# Designing an antibody Fv against chlorite dismutase

The target is chlorite dismutase from Hyphomicrobiales: MPSHDNDNVTPVIFRACTFKEPEGRAAEITAVFPAELGAYDANTMSCYAHLGQHGICDVGWYIRTRPATPEEYADLKRELEAAPFGYRFKVYDRMQPWMRTARLAQERSLRGRGA

The starting Fv, with its heavy chain (HC) and light chain (LC) each numbered sequentially: VH: EVQLLESGGGLVQPGGSLRLSCAASGFTFILYSMAWVRQAPGKGLEWVSLLFNPRNITYYADSVKGRFTISRDNSKNTLFLQMNRLRVEDTAVYFCVRLSYGIYPYFELWGRGTLVTVSS VL: DIQMTQSPSTLSASVGDRVTMTCRASQTVSSYLAWYQQKPGKAPKLLIYQASTLQSGIPSRFSGSGSGTEFTLTISSLQPDDVATYYCQQYYKLYTFGLGTKVEIK

The two are predicted to dock like this:
Amino acid sequence: MPSHDNDNVTPVIFRACTFKEPEGRAAEITAVFPAELGAYDANTMSCYAHLGQHGICDVGWYIRTRPATPEEYADLKRELEAAPFGYRFKVYDRMQPWMRTARLAQERSLRGRGA
Amino acid sequence: EVQLLESGGGLVQPGGSLRLSCAASGFTFILYSMAWVRQAPGKGLEWVSLLFNPRNITYYADSVKGRFTISRDNSKNTLFLQMNRLRVEDTAVYFCVRLSYGIYPYFELWGRGTLVTVSS
Amino acid sequence: DIQMTQSPSTLSASVGDRVTMTCRASQTVSSYLAWYQQKPGKAPKLLIYQASTLQSGIPSRFSGSGSGTEFTLTISSLQPDDVATYYCQQYYKLYTFGLGTKVEIK
Repeated sequence: MPSHDNDNVTPVIFRACTFKEPEGRAAEITAVFPAELGAYDANTMSCYAHLGQHGICDVGWYIRTRPATPEEYADLKRELEAAPFGYRFKVYDRMQPWMRTARLAQERSLRGRGA
Repeated sequence: EVQLLESGGGLVQPGGSLRLSCAASGFTFILYSMAWVRQAPGKGLEWVSLLFNPRNITYYADSVKGRFTISRDNSKNTLFLQMNRLRVEDTAVYFCVRLSYGIYPYFELWGRGTLVTVSS
Repeated sequence: DIQMTQSPSTLSASVGDRVTMTCRASQTVSSYLAWYQQKPGKAPKLLIYQASTLQSGIPSRFSGSGSGTEFTLTISSLQPDDVATYYCQQYYKLYTFGLGTKVEIK
């Protein structure tokens, strides 16, 4: 399995969600951690909403959003890189196949540990 | 069948310590973020602490920062709240809570609560 | 901090009455607002999430509405089993509860 986070670098994709807002409002920006299993199912990922909390999203939500521009996500990225979180990011524009593979491996590990 | 059961409450003097436990059953504990919410006698609800599962990131209400520590033992399906330097205003029933999943998680499942009384 | 103001603090009504209570946020919480029911001596129970979505197993006489800063919980026909305190909670930026509305039967 190829290594892609050996230096504590966290893969992240910033998404803009506009489908819940009236036209003309600023998009809600969400940091998605595509290589991190969110819940029991590999279709879920951990995420962080722009106004202050970690959560769980899924691929169904993800495909309804668009990529956030660097200008749109700059503040959120800075917030997450600062204390107390201290992330070191590698920002991706889109989901990579290895990210799903990583989530599948985590899902298998949890079922093996729970067995 | 899905249950949260708190324990460890009791009477303690100001400045003392207590450790609350919350036993989870009927669901895959390791996959869920968890929280503590308290309710002073005859009063409303106050969120106390949150443990976000995927990275063990912890959040605390300002009223308890530096005094309370949330943690979990996944091998025992148990959530903990270590409460130090207790004050009279910490007197409350403490509820263990499982968070929903979602981008903005809410408090989906509540335990029965355990009473903590802080008095001299 | 986002403050949540509930009104009225206490509400008395007869069985069968339509009961309405409100929750106001000090700043927008979009639709990330939940309602909980708590009976004396019991744990809170989730009624409604995302302002208007009824939790599974909750009677259809409960409904929620609102977005932004103003939210309403309605019980279309009050039943004796609905005697409880009702709390709103924002979950847009961490978590803040209102002080509750206590519902009593005359």

All structures and outcomes here are computed predictions, untested by experiment.

## HC Y101Q

Q: HC Y101, in CDR-H3, rests against target I56. What happens when it becomes glutamine?

A: The mutation is predicted to be advantageous, and this becomes the best design so far. Q101 only grazes target A39 and I56. The contacts do not explain the gain, though a ring appears unnecessary here.

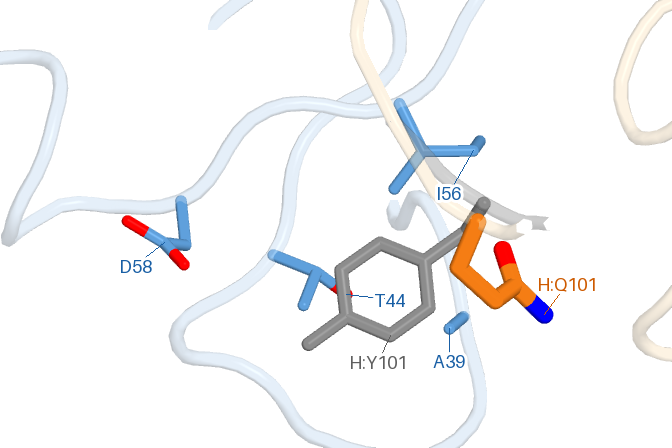
HC Y101Q near target A39, I56 and D58, with the old side chain gray, the new one orange and target residues blue. Throughout, dashed lines are the polar contacts of just the one model drawn; the description keeps to bonds found in a majority of the models.

## HC Q101G + Y104F + P105Q

Q: HC Q101 grazes target A39 and I56, HC Y104 lies against target A49, and HC P105 brushes target Q53, H54 and G55. How does CDR-H3 take changes to all three?

A: They are expected to hurt and are dropped. G101 has no lasting contact, while F104 and Q105 touch the target only lightly. A looser fit of the loop may be responsible.

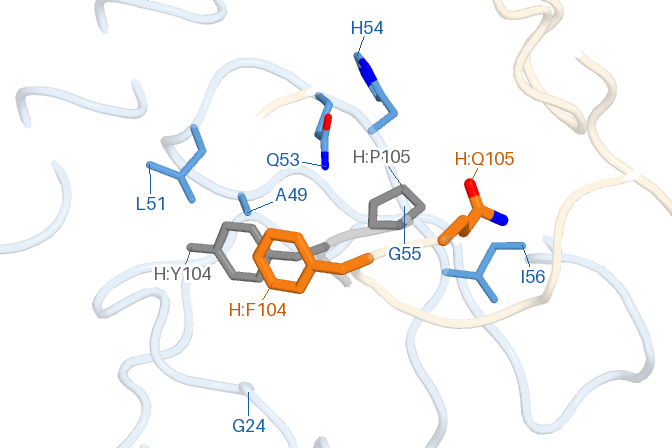
HC Y104F and P105Q near target A49, Q53, H54 and I56.

## HC F52V + R55Y + Y104P

Q: HC F52 covers target S46 and H54 through I56, HC R55 meets target Y87 and forms a salt bridge with E36, and HC Y104 contacts target A49. What follows from replacing them?

A: The variant is predicted to be severely damaging and is discarded. The model cannot place the Fv reliably, so new contacts are unknown. Removing a charge pair and the rings at HC 52 and 104 may be too much at once.

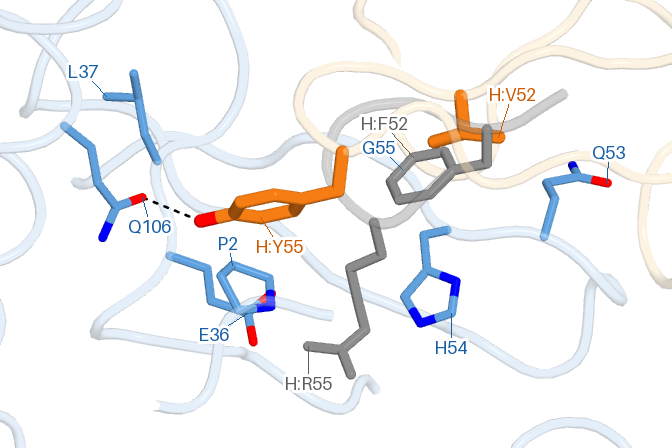
HC R55Y and F52V with target E36, Q53, H54 and G55.

## HC Y32H + Q101R + G102S

Q: HC Y32 has no lasting target contact, HC Q101 grazes target A39 and I56, and HC G102 hydrogen-bonds backbone to backbone with target I56. How does this trio fare?

A: It is expected to hurt, so the best design so far stands. H32 stays out of contact, R101 presses against target A39 and I56, and S102 keeps the backbone bond. Added contact evidently need not help, and no single mutation can be blamed.

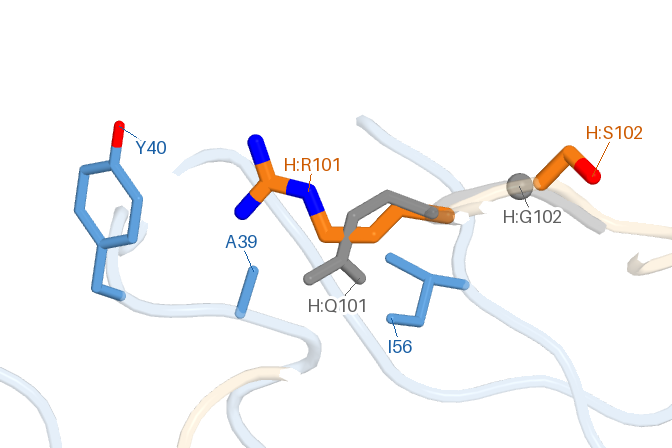
HC Q101R and G102S beside target A39, Y40 and I56.

## HC L31G

Q: HC L31, in CDR-H1, leans on target A39 and Y40. What if its side chain is removed?

A: The loss is predicted to be tolerated, with no clear gain, and is not kept from this variant. G31 skims target G38 through Y40, while HC T28 now meets target Y40, perhaps making up for the leucine.

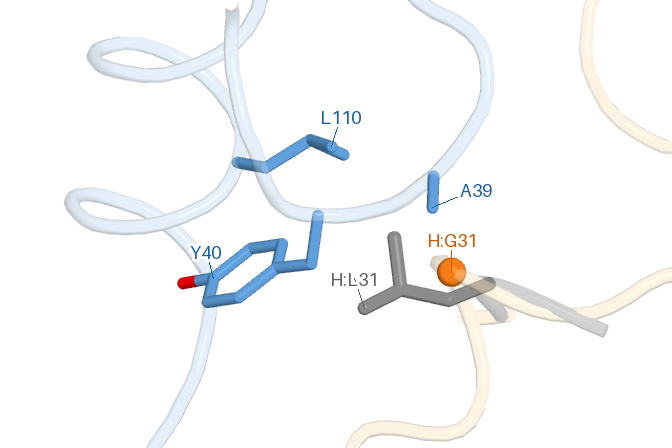
HC L31G near target A39, Y40 and L110.

## HC L31Y + F52Y + Q101R

Q: HC L31 contacts target A39 and Y40, HC F52 covers target S46 and H54 through I56, and HC Q101 grazes target A39 and I56. What do larger side chains do?

A: Together they are predicted to be damaging and are set aside. Y31 reaches target Y40 and L110, R101 meets target Y40 and I56, and Y52 hydrogen-bonds to target S46 and the G55 backbone. However, HC P54 loses target S46 and HC I57 loses target F85, suggesting that CDR-H2 is displaced.

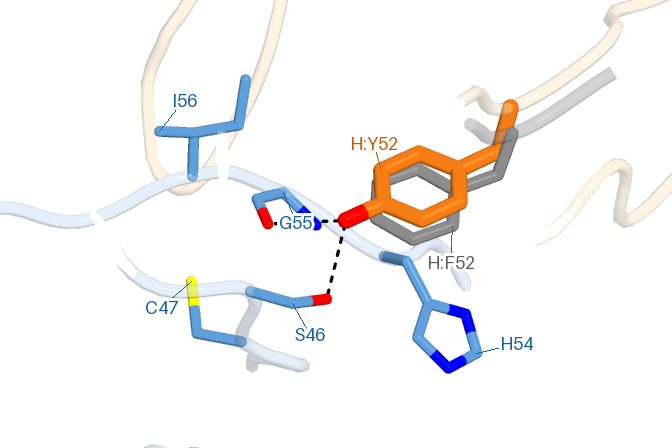
HC F52Y among target S46, H54, G55 and I56.

## HC I30F + LC Y91D + LC Y92H

Q: HC I30 touches target L110. In CDR-L3, the LC Y91 backbone hydrogen-bonds to target Q53, and LC Y92 bonds to target H50 and lies against H50 and L51. What comes of changing both chains?

A: This combination is expected to hurt and goes no further. HC F30 retains target L110, but LC D91 loses steady contact and LC H92 only brushes target E28 and L51. LC L94 also loses its bond to target Q53, so a loosened CDR-L3 is a plausible cause.

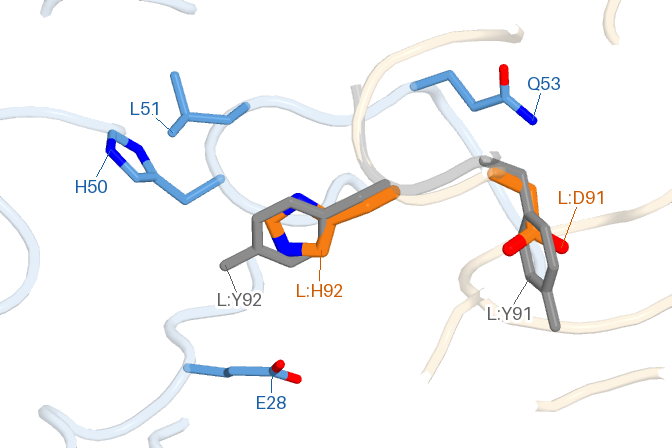
LC Y92H and Y91D near target E28, H50, L51 and Q53.

## HC L31G + G102S + I103V

Q: HC L31 contacts target A39 and Y40. HC G102 and I103 both bond to the backbone of target I56, and I103 nestles against target C47, C57 and W61. What is the effect of these substitutions?

A: They are predicted to be strongly advantageous, and all three enter the best design so far. S102 and V103 keep the backbone bonds, and V103 keeps the same hydrophobic partners. G31 skims target A39 and Y40, while HC I30 gains Y40.

Because L31G alone changes little, the gain probably involves the CDR-H3 pair. Valine may fit the patch better, and serine, being less flexible than glycine, may steady the loop. Neither is tested alone, and G102S also appears in an earlier losing variant.

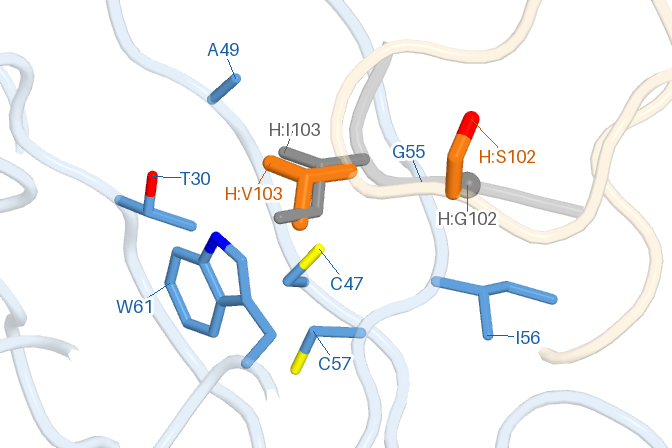
HC I103V and G102S against target C47, I56, C57 and W61.

## HC S33D + P54F + P105S

Q: HC S33 makes no lasting contact, HC P54 sits against target G38 and S46, and HC P105 against target G55. How does one mutation in each heavy-chain CDR turn out?

A: The set is expected to help and is carried forward as the best design so far. F54 spreads across target F33, E36, S46 and Y87, the S105 backbone bonds to target Q53, and D33 brushes target H54 and I56. HC F52 trades target S46, G55 and I56 for G52. The new ring among aromatic target residues is an appealing explanation, but the credit cannot be divided.

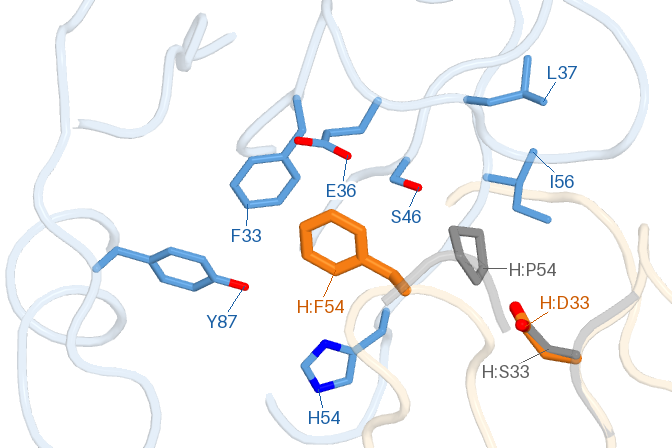
HC P54F and S33D with target F33, E36, S46, H54 and Y87.

## HC N56Y

Q: HC N56 makes only glancing contact with target M1. What does tyrosine do here?

A: Tyrosine is predicted to be damaging, so asparagine stays. Y56 gets no firmer hold on target M1. Contacts shift elsewhere: HC Y104 gains a bond to target H50, while HC F52 loses target G52 and HC S105 loses its bond to target Q53. The effect may be indirect, through the shape of CDR-H2.

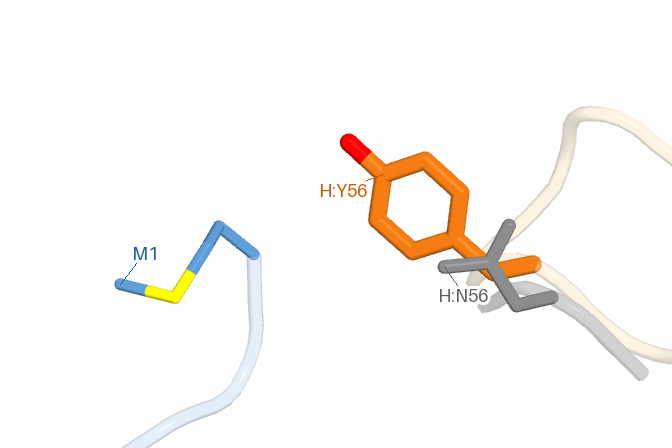
HC N56Y beside target M1.

## HC I30Y + HC Y104H + LC S30N

Q: HC I30 touches target Y40, HC Y104 lies against target A49, H50 and Q53, and LC S30 hydrogen-bonds to target E28. What results from these swaps?

A: They are predicted to be tolerated but offer no clear benefit and are not adopted. HC Y30 adds target L110 and LC N30 adds a bond to target R25, whereas HC H104 retains only target A49. Gains and losses may cancel.

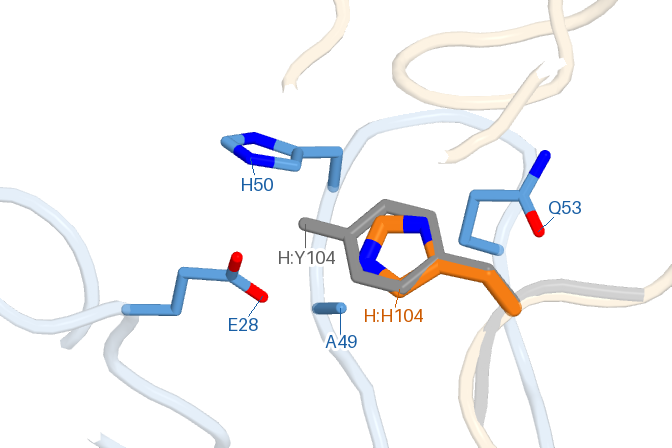
HC Y104H near target E28, A49, H50 and Q53.

## HC T28I + F52Y + V103I

Q: HC T28 contacts target Y40, HC F52 meets target G52 and H54, and HC V103 sits against target C47, C57 and W61. What happens when each grows slightly?

A: The changes are expected to hurt and are rejected. I28 and I103 keep the same partners, and Y52 bonds to the target G52 backbone, but HC Y59 and LC L94 lose target L51. The result fits a preference for valine at HC 103, though F52Y could equally be responsible.

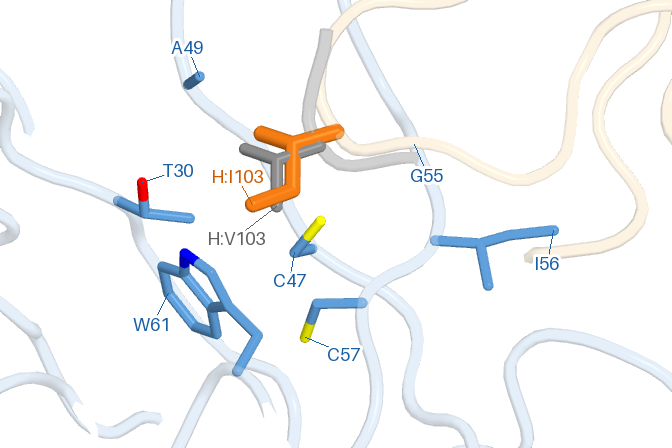
HC V103I against target C47, I56, C57 and W61.

## HC G31Q + HC F54M + LC Y95F

Q: HC G31 skims target A39, Y40 and I56, HC F54 covers target F33, E36, S46 and Y87, and LC Y95 hydrogen-bonds to target Q53. How do their replacements compare?

A: The prediction is that they are highly damaging, and none is kept. HC Q31 presses on target A39 and Y40, but HC M54 merely brushes target L37, G38 and S46. LC F95, lacking the hydroxyl, touches target Q53 without bonding. The lost aromatic packing and hydrogen bond are both likely contributors.

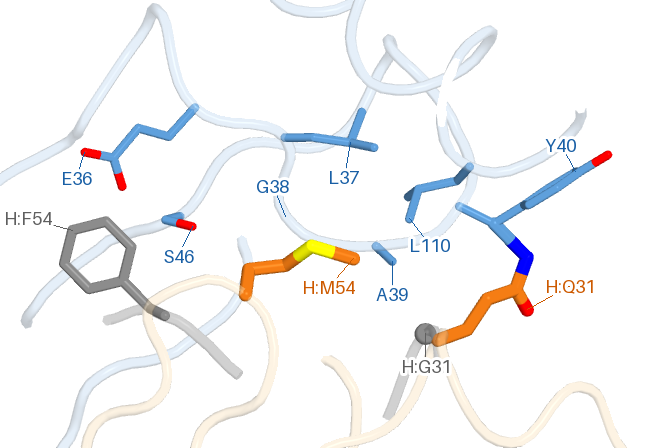
HC F54M and G31Q near target E36, G38, A39, Y40 and S46.

## HC D33Q

Q: HC D33 lightly touches target H54 and I56. What does a longer, uncharged side chain do?

A: Glutamine is predicted to be tolerated, with little change, so D33 remains. Q33 bonds to the target H54 backbone and rests against I56. The negative charge therefore seems dispensable.

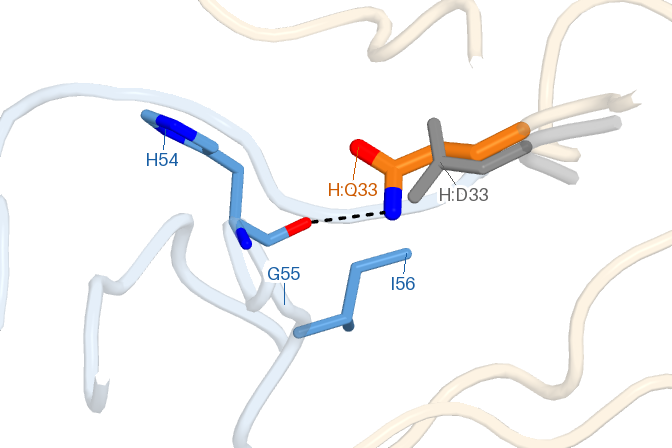
HC D33Q beside target H54, G55 and I56.

## HC R55S + I57V + V103N

Q: HC R55 forms a salt bridge with target E36, HC I57 contacts target H54, and HC V103 meets target C47, C57 and W61. What is the outcome of mutating these?

A: This variant is expected to hurt badly and is abandoned. No dependable binding geometry emerges. Serine cannot make the salt bridge, and polar asparagine probably suits the hydrophobic patch poorly, but their effects cannot be separated.

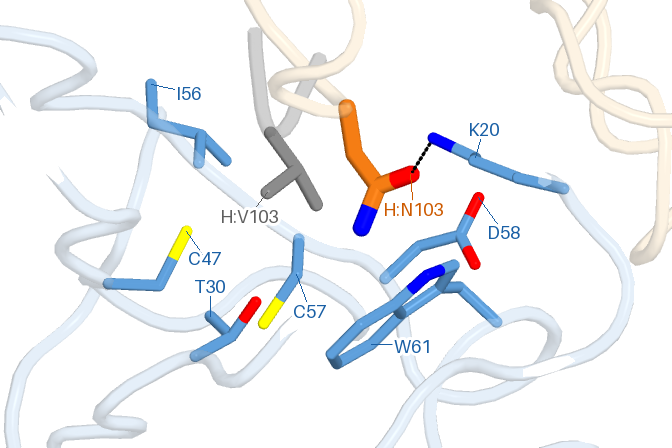
HC V103N with target C47, I56, C57 and W61.

## HC F52Y + HC Y104S + LC Y91G

Q: HC F52 meets target G52 and H54, HC Y104 contacts target A49, H50 and Q53, and the LC Y91 backbone bonds to target Q53. What happens when these aromatic residues change?

A: The result is predicted to be very damaging, leaving the best design so far unchanged. HC Y52 bonds to target S46 and LC G91 keeps its backbone bond, but HC S104 only grazes target Q53. Removing two rings may leave this region poorly supported. F52Y has appeared only in losing variants, though never alone.

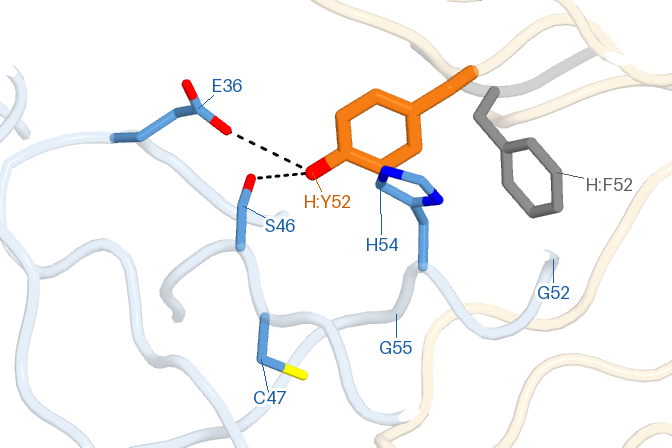
HC F52Y near target S46, G52, H54 and G55.

## HC D33I + HC S102V + LC Y92S

Q: HC D33 brushes target H54 and I56, HC S102 bonds to the target I56 backbone, and LC Y92 lies against target H50 and bonds to it through its own backbone. How do these mutations fare?

A: They are expected to hurt greatly and are left out. HC I33 contacts target I56 and HC V102 keeps its bond, but LC S92 only skims target H50 and Q53. HC I30 also loses target Y40, and HC F54 loses target F33. The missing tyrosine, or crowding by the branched residues, may shift the Fv.

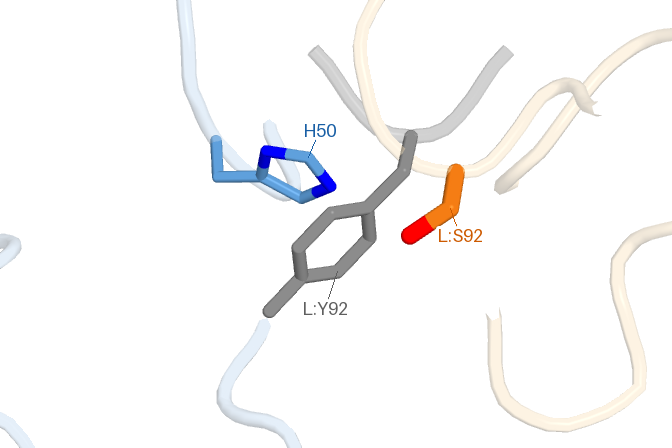
LC Y92S beside target H50.

## The final design

The best design overall carries HC L31G + S33D + P54F + Y101Q + G102S + I103V + P105S, with the LC unchanged. Its interface is modelled with confidence, and together the mutations are predicted to be strongly advantageous relative to the start.

Its sequence is: VH: EVQLLESGGGLVQPGGSLRLSCAASGFTFIGYDMAWVRQAPGKGLEWVSLLFNFRNITYYADSVKGRFTISRDNSKNTLFLQMNRLRVEDTAVYFCVRLSQSVYSYFELWGRGTLVTVSS VL: DIQMTQSPSTLSASVGDRVTMTCRASQTVSSYLAWYQQKPGKAPKLLIYQASTLQSGIPSRFSGSGSGTEFTLTISSLQPDDVATYYCQQYYKLYTFGLGTKVEIK

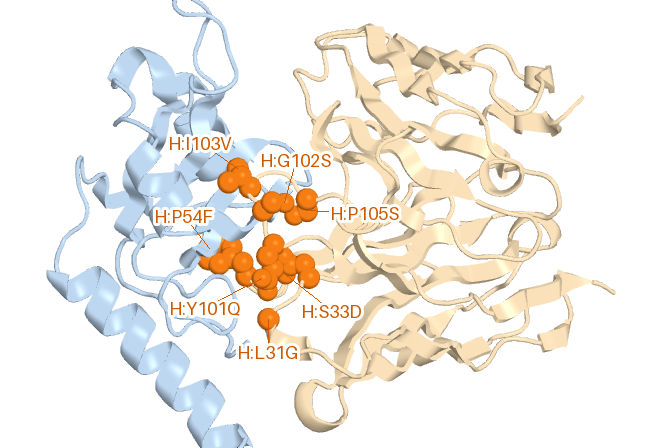
The final complex, with the target pale blue, the binder pale orange and side chains that differ from the start as orange spheres.

## What this target wants

The predictions favor a CDR-H3 that pairs with the backbone of target I56 through HC 102 and 103. Serine followed by valine does best, with the compact hydrophobic side chain against target C47, C57 and W61. Glutamine is preferred to tyrosine at HC 101, and a ring at HC 104, tyrosine or possibly histidine, suits target A49.

In CDR-H2, they favor phenylalanine at HC 54 against target F33 and Y87, arginine at HC 55 opposite target E36, and HC F52 and Y59 around target G52 and H54. On the light chain, they favor keeping Y91, Y92 and Y95 along target H50 through Q53. HC 31 needs no side chain, and HC 33 accepts aspartate or glutamine.

The clearest mutation to avoid is HC N56Y, predicted to hurt on its own. Tyrosine at HC 52, arginine at HC 101, asparagine at HC 103, and loss of HC R55 or the interface rings are also disfavored, though only on evidence from combined mutations. An extra contact or hydrogen bond does not by itself signal better predicted binding.